The binder covers a face of HicB, an antitoxin from Bartonella, where strands bearing hydrophobic side chains meet loops and one side of a helix, with acidic residues among them.

The target sequence, which may be one domain of the protein, is: MKYALKFIRDDNDTLLVICKDFQEFITYGNDEKEALENAKNALLTVIMGRFQDREVVSFGVRDTAYPFVEVSSLVTLKIAIHNAMVEKDLRKADLVRLLKLHPIQIDRLLDLNHATKLDALESTLIALGKEITINVQNAA

The binder is a nanobody, and it starts as: QLQLVESGGGLVQAGGSLRLSCTASGSAKMMGWFRQGPGKEREFVAVIYLEDGSIYYVDSVKGRFTISRDNAKNTLYLQMNSLKSEDTAVYYCAAGGGVHLILKYWGKGTRVTVSS

Co-folded model of the target and the binder:
């Protein structure tokens, strides 16, 4: 899933980076490589902040023009879990009861830095009334 | 919680000037201006990175708009000169709370209308 970026150059050739999907998203870099690296970190920070605030996170798109940043399938599935919880007005404690998991396992489920197993993500989404479909196609 | 209050919007003729103000209830590391014109998405106008004073403008306002601030009053300014009808928008102040420069705090906006 890809999120489109906009680069804005200053007189010193440094780059401000904004993202239309998240109004709070802003970062910068001294060159394009640094700007993209910082944008990836800023995107994860924005998503984690929305998780904390119980706000919906827009999904990225399959394809968009450069520049963009991409989130992994793992992060995308965690966004889907979070958004489903917001839709249903469910808290972590509700997932503890629904899934019969320890609270630390629920914390890890919503931790973008934790490599949660796919079967746990799938089981959680099914319990939240979601269905996963997977398409694998040739890279463009 | 950082609160931002914009003021200074109004009706002005093309070629005229306005100064927008944004008063913050506390410190920020980045502050800026965004705008949303009729039927348009919100767009970047100008931002200042308060630690080193770096300033960024969208190309359409360079040379006409000047961002500045008064640290003692926690107030950000946008001086808008040579106004055009395409500058008609609601102008929003935004501020970053310091972590990764994310613009978490937003004002309610002040309307600027530029008539021909």
């Amino acid at each position: 899933m890809k999120y489109a970026l906009k680069f804005i150059r200053d007189d010193n050739d440094t780059l401000l980076v904004i993202c239309k999907d998240f109004q709070e998203f802003i970062t910068y870099g001294n060159d394009e490589k640094e700007a993209l690296e910082n944008a990836k970190n800023a995107l994860l920070t924005v998503i984690m902040g929305r998780f904390q605030d119980r706000e919906v996170v827009s999904f990225g798109v399959r394809d968009t023009a450069y520049p963009f940043v991409e989130v992994s399938s793992l992060v995308t599935l965690k966004i889907a879990i979070h958004n489903a919880m917001v839709e249903k007005d469910l808290r972590k404690a509700d997932l503890v009861r629904l899934l019969k998991l320890h609270p630390i396992q629920i914390d890890r489920l919503l931790d973008l830095n934790h490599a949660t197993k796919l079967d746990a993500l799938e089981s959680t989404l099914i319990a939240l009334g979601k269905e996963i479909t997977i398409n694998v196609q040739n890279a463009a | 919680q950082l609160q931002l209050v914009e003021s200074g919007g109004g009706l002005v003729q093309a070629g005229g000037s306005l100064r927008l103000s944004c008063t913050a209830s506390g410190s920020a590391k980045m502050m800026g201006w965004f705008r949303q014109g009729p039927g348009k998405e919100r767009e970047f106008v100008a931002v200042i990175y308060l630690e080193d004073g770096s300033i960024y403008y969208v190309d359409s306002v360079k040379g006409r708009f000047t961002i500045s601030r008064d640290n003692a009053k926690n107030t950000l300014y946008l001086q808008m000169n040579s106004l055009k009808s395409e500058d008609t928008a609601v102008y929003y102040c935004a501020a970053g709370g310091g972590v990764h420069l994310i613009l978490k705090y937003w004002g309610k906006g002040t309307r600027v209308t530029v008539s021909s």

Numbering runs sequentially along each chain and follows no antibody scheme. No experiment supports the structures or binding outcomes here; all are predictions. Each round compares one binder mutation with the incumbent, the best design so far.

Does tyrosine 56 to serine make the binder–target association less stable? Yes, it is predicted to become less stable. Tyr56, at the far edge of the binder's CDR2 loop, lies against the target's Asp10 and Leu16 and hydrogen-bonds to its Thr14. The serine variant cannot be placed reliably, but so short a side chain probably cannot cover the same surface.

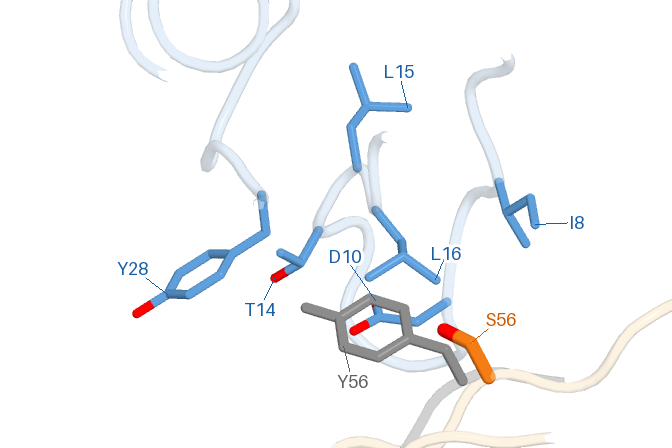
Tyrosine 56 (gray, old) to serine (orange, new), with target residues including Asp10, Thr14 and Leu16 in blue. These views use one predicted model apiece and draw its polar contacts as dashes; only those that persist from model to model count as bonds in the text.

If leucine 103 were changed to phenylalanine, would binding suffer? Yes, it is expected to suffer. Leu103, in CDR3, makes a backbone-to-backbone hydrogen bond with the target's Glu24 and nestles against that residue and target Ile26. The variant's binding geometry is uncertain; a rigid ring may fit poorly where the backbones come so close.

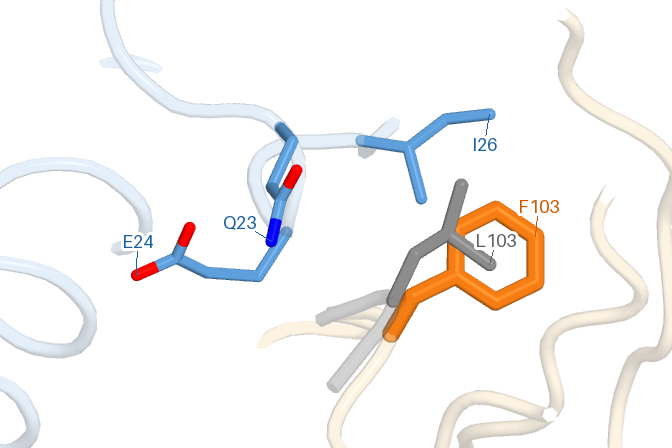
Leucine 103 to phenylalanine, beside the target's Gln23, Glu24 and Ile26.

Does binding get worse or better with leucine 103 to methionine? Most likely neither, by prediction. Methionine keeps leucine's backbone bond and both packing partners, suggesting that a flexible hydrophobic chain can fill the same space. Nearby, the target's Ile26 trades contact with binder Val47 for binder Phe34. The incumbent keeps leucine.

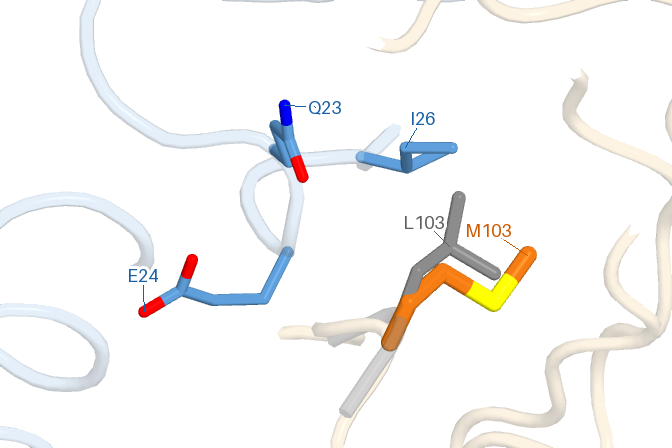
Leucine 103 to methionine, beside the target's Gln23, Glu24 and Ile26.

What is the expected binding outcome of leucine 101 to tryptophan? Likely comparable to the incumbent. This CDR3 leucine only grazes the target's Ile26 and Tyr28, whereas tryptophan rests against Tyr28. The fuller contact brings no clear advantage, and the mutation is set aside.

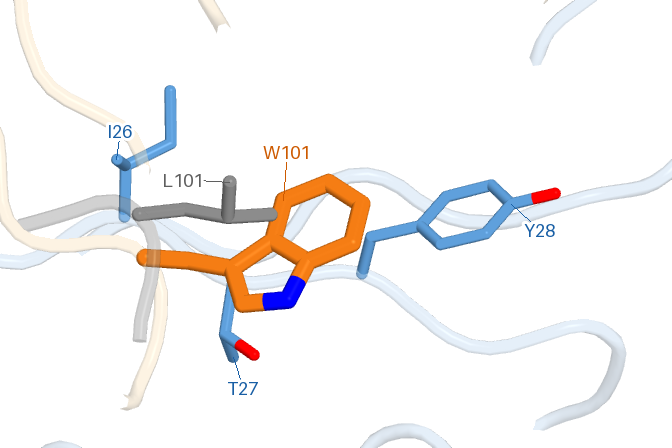
Leucine 101 to tryptophan, with the target's Ile26, Thr27 and Tyr28.

Were the binder to carry leucine 101 to phenylalanine, how would it fare? It is predicted to be on par with the incumbent. Phenylalanine merely brushes the target's Ile26. With three hydrophobic residues performing alike, this position seems to contribute little, and leucine stays.

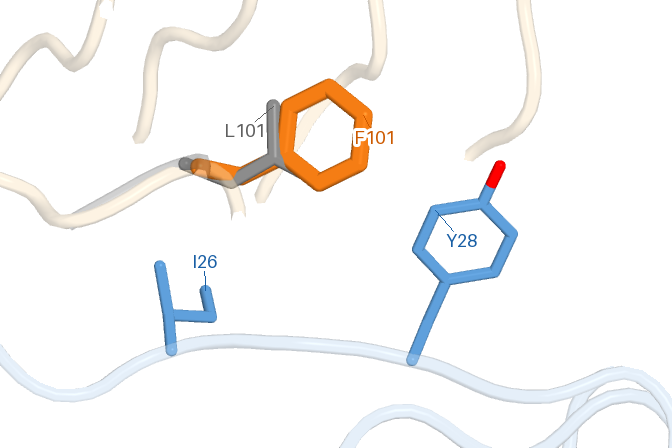
Leucine 101 to phenylalanine, with the target's Ile26 and Tyr28.

Should we worry that lysine 104 to arginine might wreck binding? No, it seems to leave modelled binding alone. Neither side chain makes lasting contact with the target from this CDR3 position, and both are positively charged. Lysine is retained.

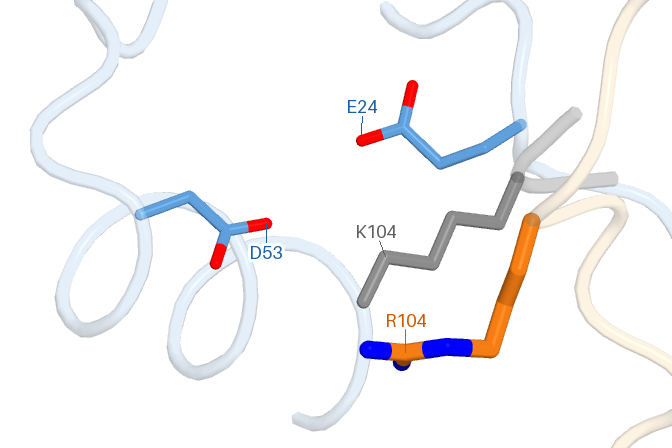
Lysine 104 to arginine, shown with the target's Glu24 and Asp53.

Does tyrosine 56 to arginine make the association less stable? Yes, computed stability falls. Arginine touches the target's Asp10 and forms a salt bridge with it, but gives up the contact with target Leu16 and the hydrogen bond to target Thr14. The charge pair apparently does not repay those losses.

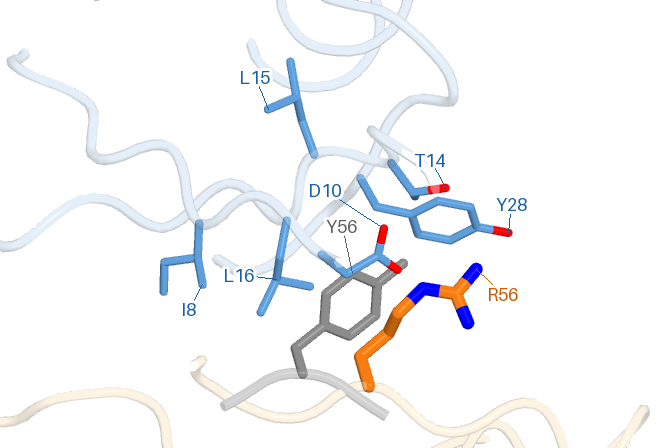
Tyrosine 56 to arginine, near the target's Asp10, Thr14 and Leu16.

If lysine 104 were changed to aspartate, would binding suffer? Yes, it is predicted to suffer badly. Lysine has no steady partner to lose and the variant yields no trustworthy complex, so contacts do not explain this round. Charge acts at a distance, however: the target's Glu24 and Asp53 may repel aspartate while tolerating lysine or arginine.

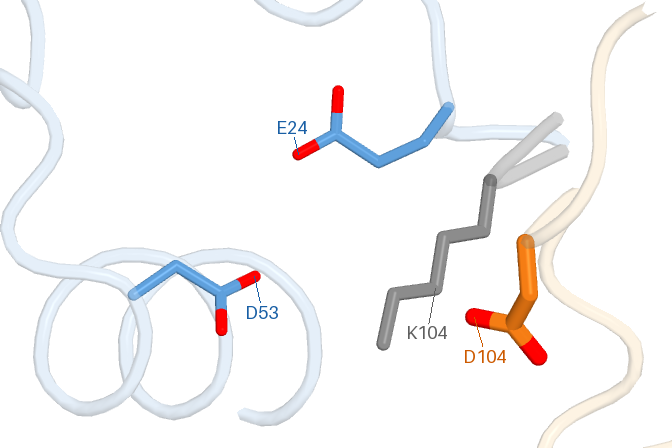
Lysine 104 to aspartate, shown with the target's Glu24 and Asp53.

Does binding get worse or better with aspartate 52 to lysine? Better, according to the prediction. Asp52, in CDR2, has no consistent target contact, while lysine hydrogen-bonds to the target's Asn30. Its longer reach may help, as may reversing a negative charge facing a partly acidic surface. This variant becomes the incumbent.

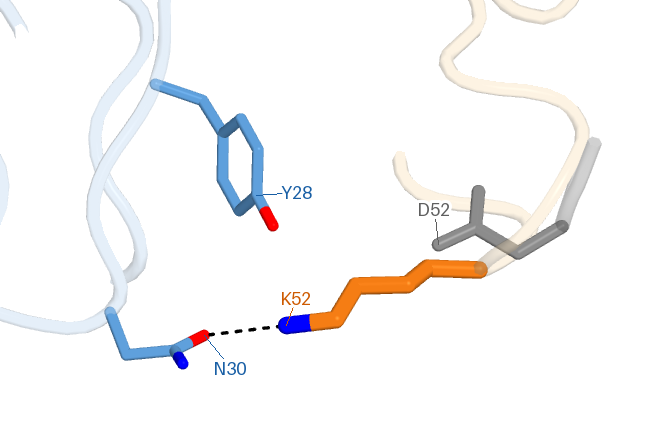
Aspartate 52 to lysine, with the target's Tyr28 and Asn30.

What is the expected binding outcome of tyrosine 56 to glutamate? Likely severely impaired. In the new incumbent, Tyr56 spreads across the target's Ile8, Arg9, Asp10, Leu15 and Leu16, still bonded to its Thr14. No dependable arrangement emerges with glutamate, which plausibly both forfeits the ring's packing and repels Asp10.

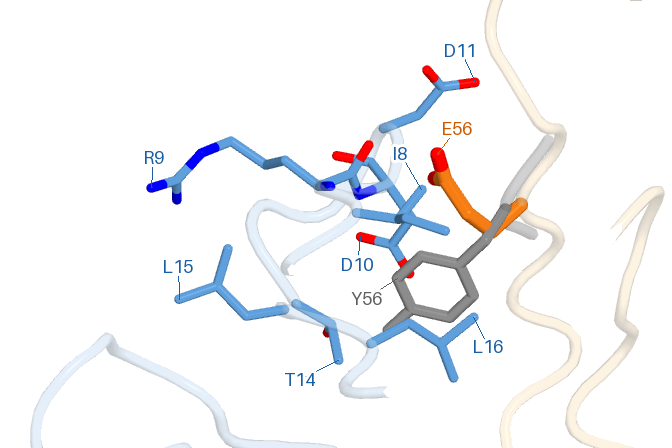
Tyrosine 56 to glutamate, near the target's Ile8, Asp10, Asp11, Thr14 and Leu16.

Were the binder to carry tyrosine 56 to valine, how would it fare? Worse than the incumbent, the prediction says. On the target, valine still reaches Ile8, Asp10 and Leu16, but loses Arg9, Leu15 and the Thr14 hydrogen bond. Binder Met30 also parts from target Leu16, and binder His100 from target Thr45. Hydrophobicity alone appears insufficient, and tyrosine stays.

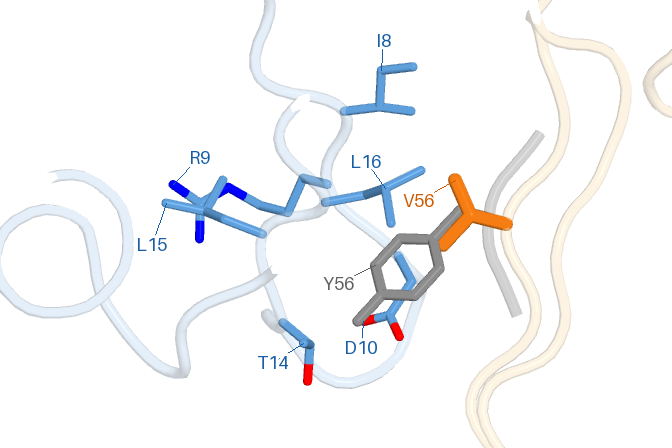
Tyrosine 56 to valine, near the target's Ile8, Asp10, Thr14 and Leu16.

Should we worry that valine 47 to leucine might wreck binding? No, it is predicted to enhance it. At the start of CDR2, both residues press against the target's Leu16 and Ile26, and leucine's extra carbon may fill that hydrophobic space more snugly. The gain comes although binder Met30 loses target Leu16, binder Ile102 loses target Ala42, and binder Lys52 loses its bond to target Asn30. Leu47 joins Lys52 in the incumbent.

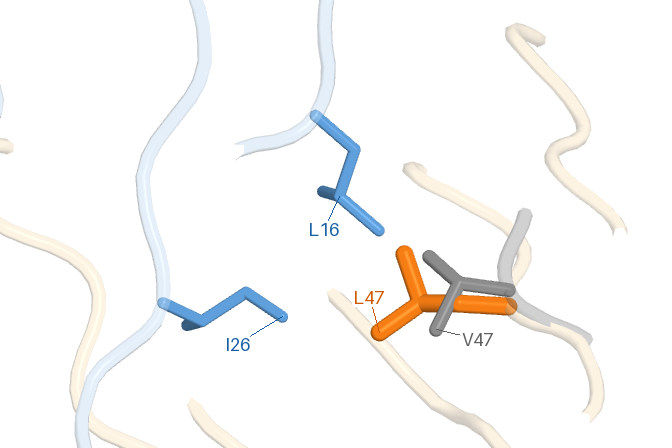
Valine 47 to leucine, against the target's Leu16 and Ile26.

Does leucine 47 to tyrosine make the association less stable? Yes, far less stable in the model. Tyrosine meets the same target residues, Leu16 and Ile26, while binder Met30 loses Ile26 and binder Ile102 gains target Val46. A site that prefers leucine to valine may still lack room for a ring with a polar tip. Leucine remains.

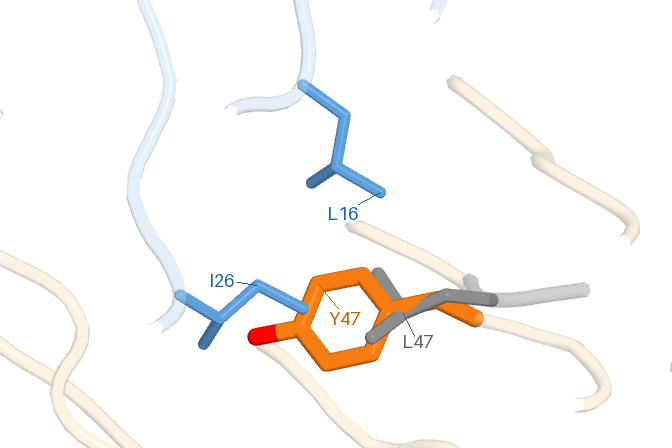
Leucine 47 to tyrosine, against the target's Leu16 and Ile26.

If isoleucine 102 were changed to proline, would binding suffer? No, predicted binding would actually improve. In CDR3, isoleucine contacts the target's Glu24 and Thr45, and proline keeps only Glu24 in this comparison. Along the loop, though, binder Val99 gains target Tyr28 and binder His100 gains target Asn38. Proline restricts the backbone and may favor a loop shape that serves its neighbors. It is carried forward.

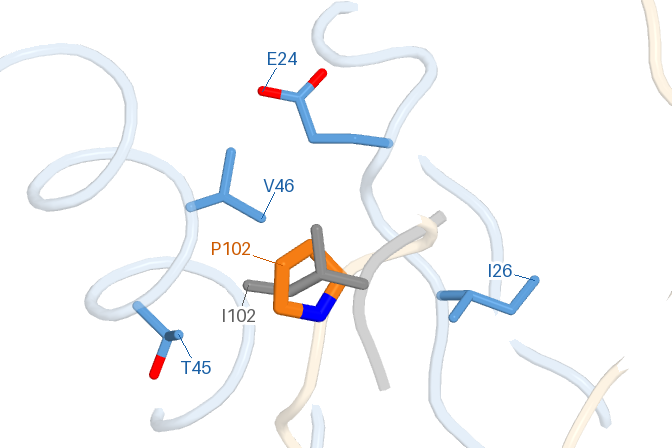
Isoleucine 102 to proline, with the target's Glu24, Ile26, Thr45 and Val46.

Does binding get worse or better with methionine 30 to leucine? Most likely better, as computed. Either residue leans on the target's Ile26 from CDR1. With leucine, binder Tyr49 also reaches target Leu16, and binder His100 hydrogen-bonds to target Thr27 and touches target Tyr28. The shorter, branched side chain may let the surrounding loops settle closer. Leu30 enters the incumbent.

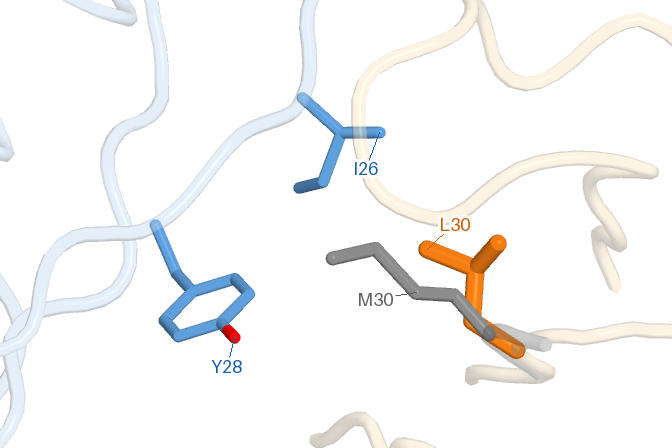
Methionine 30 to leucine, beside the target's Ile26 and Tyr28.

What is the expected binding outcome of proline 102 to glutamate? Likely impaired. In the current incumbent, proline sits against the target's Glu24, Thr45 and Val46. Glutamate keeps Val46 but brings its negative charge close to Glu24. Binder His100 gains target Thr45 yet loses its bond to target Thr27, and the binder's Tyr49 and Val99 let go of the target's Leu16 and Tyr28, respectively. Repulsion and a looser loop could both contribute, and proline stays.

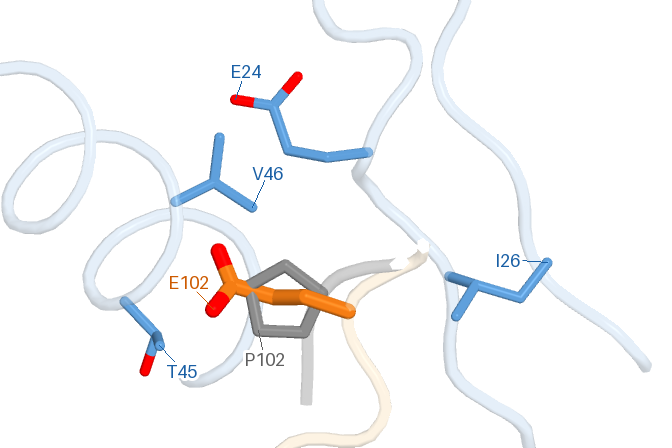
Proline 102 to glutamate, with the target's Glu24, Ile26, Thr45 and Val46.

The best design in the series carries Leu30, Leu47, Lys52 and Pro102. It is predicted to bind far better than the start, with a confidently modelled interface, and its sequence is: QLQLVESGGGLVQAGGSLRLSCTASGSAKLMGWFRQGPGKEREFVALIYLEKGSIYYVDSVKGRFTISRDNAKNTLYLQMNSLKSEDTAVYYCAAGGGVHLPLKYWGKGTRVTVSS

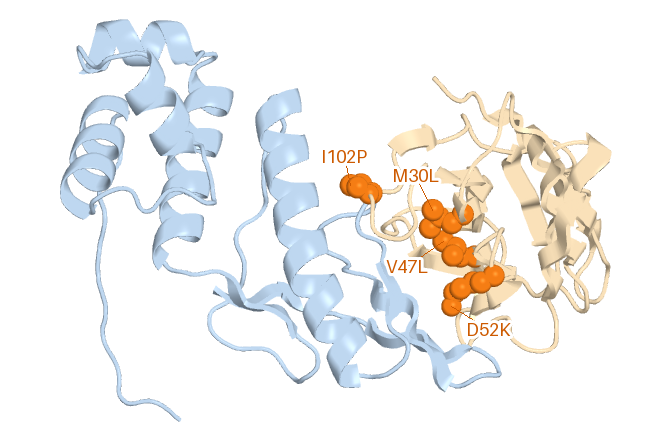
The whole final complex, with the target pale blue, the binder pale orange and side chains that differ from the start as orange spheres.

Against this target, the predictions favor closely fitted hydrophobic cover over its Ile8, Leu16, Ile18 and Ile26. The binder supplies this with Phe44 and leucines at 30, 47 and 103; methionine also serves at 103, whose backbone pairs with target Glu24. Binder position 56 is best served by tyrosine, which combines a broad ring with a hydrogen bond to target Thr14. Proline is favored at 102, lysine at 52, and either lysine or arginine at 104, while 101 accepts several hydrophobic residues. Around these positions, the binder's Tyr49, Lys52, Val99 and His100 gather on target Tyr28, and its Arg42 and Trp106, both untested, meet target Gln23.

The predictions argue against aromatic bulk at binder positions 47 and 103, small or charged replacements for Tyr56, and acidic side chains at 52, 56, 102 and 104.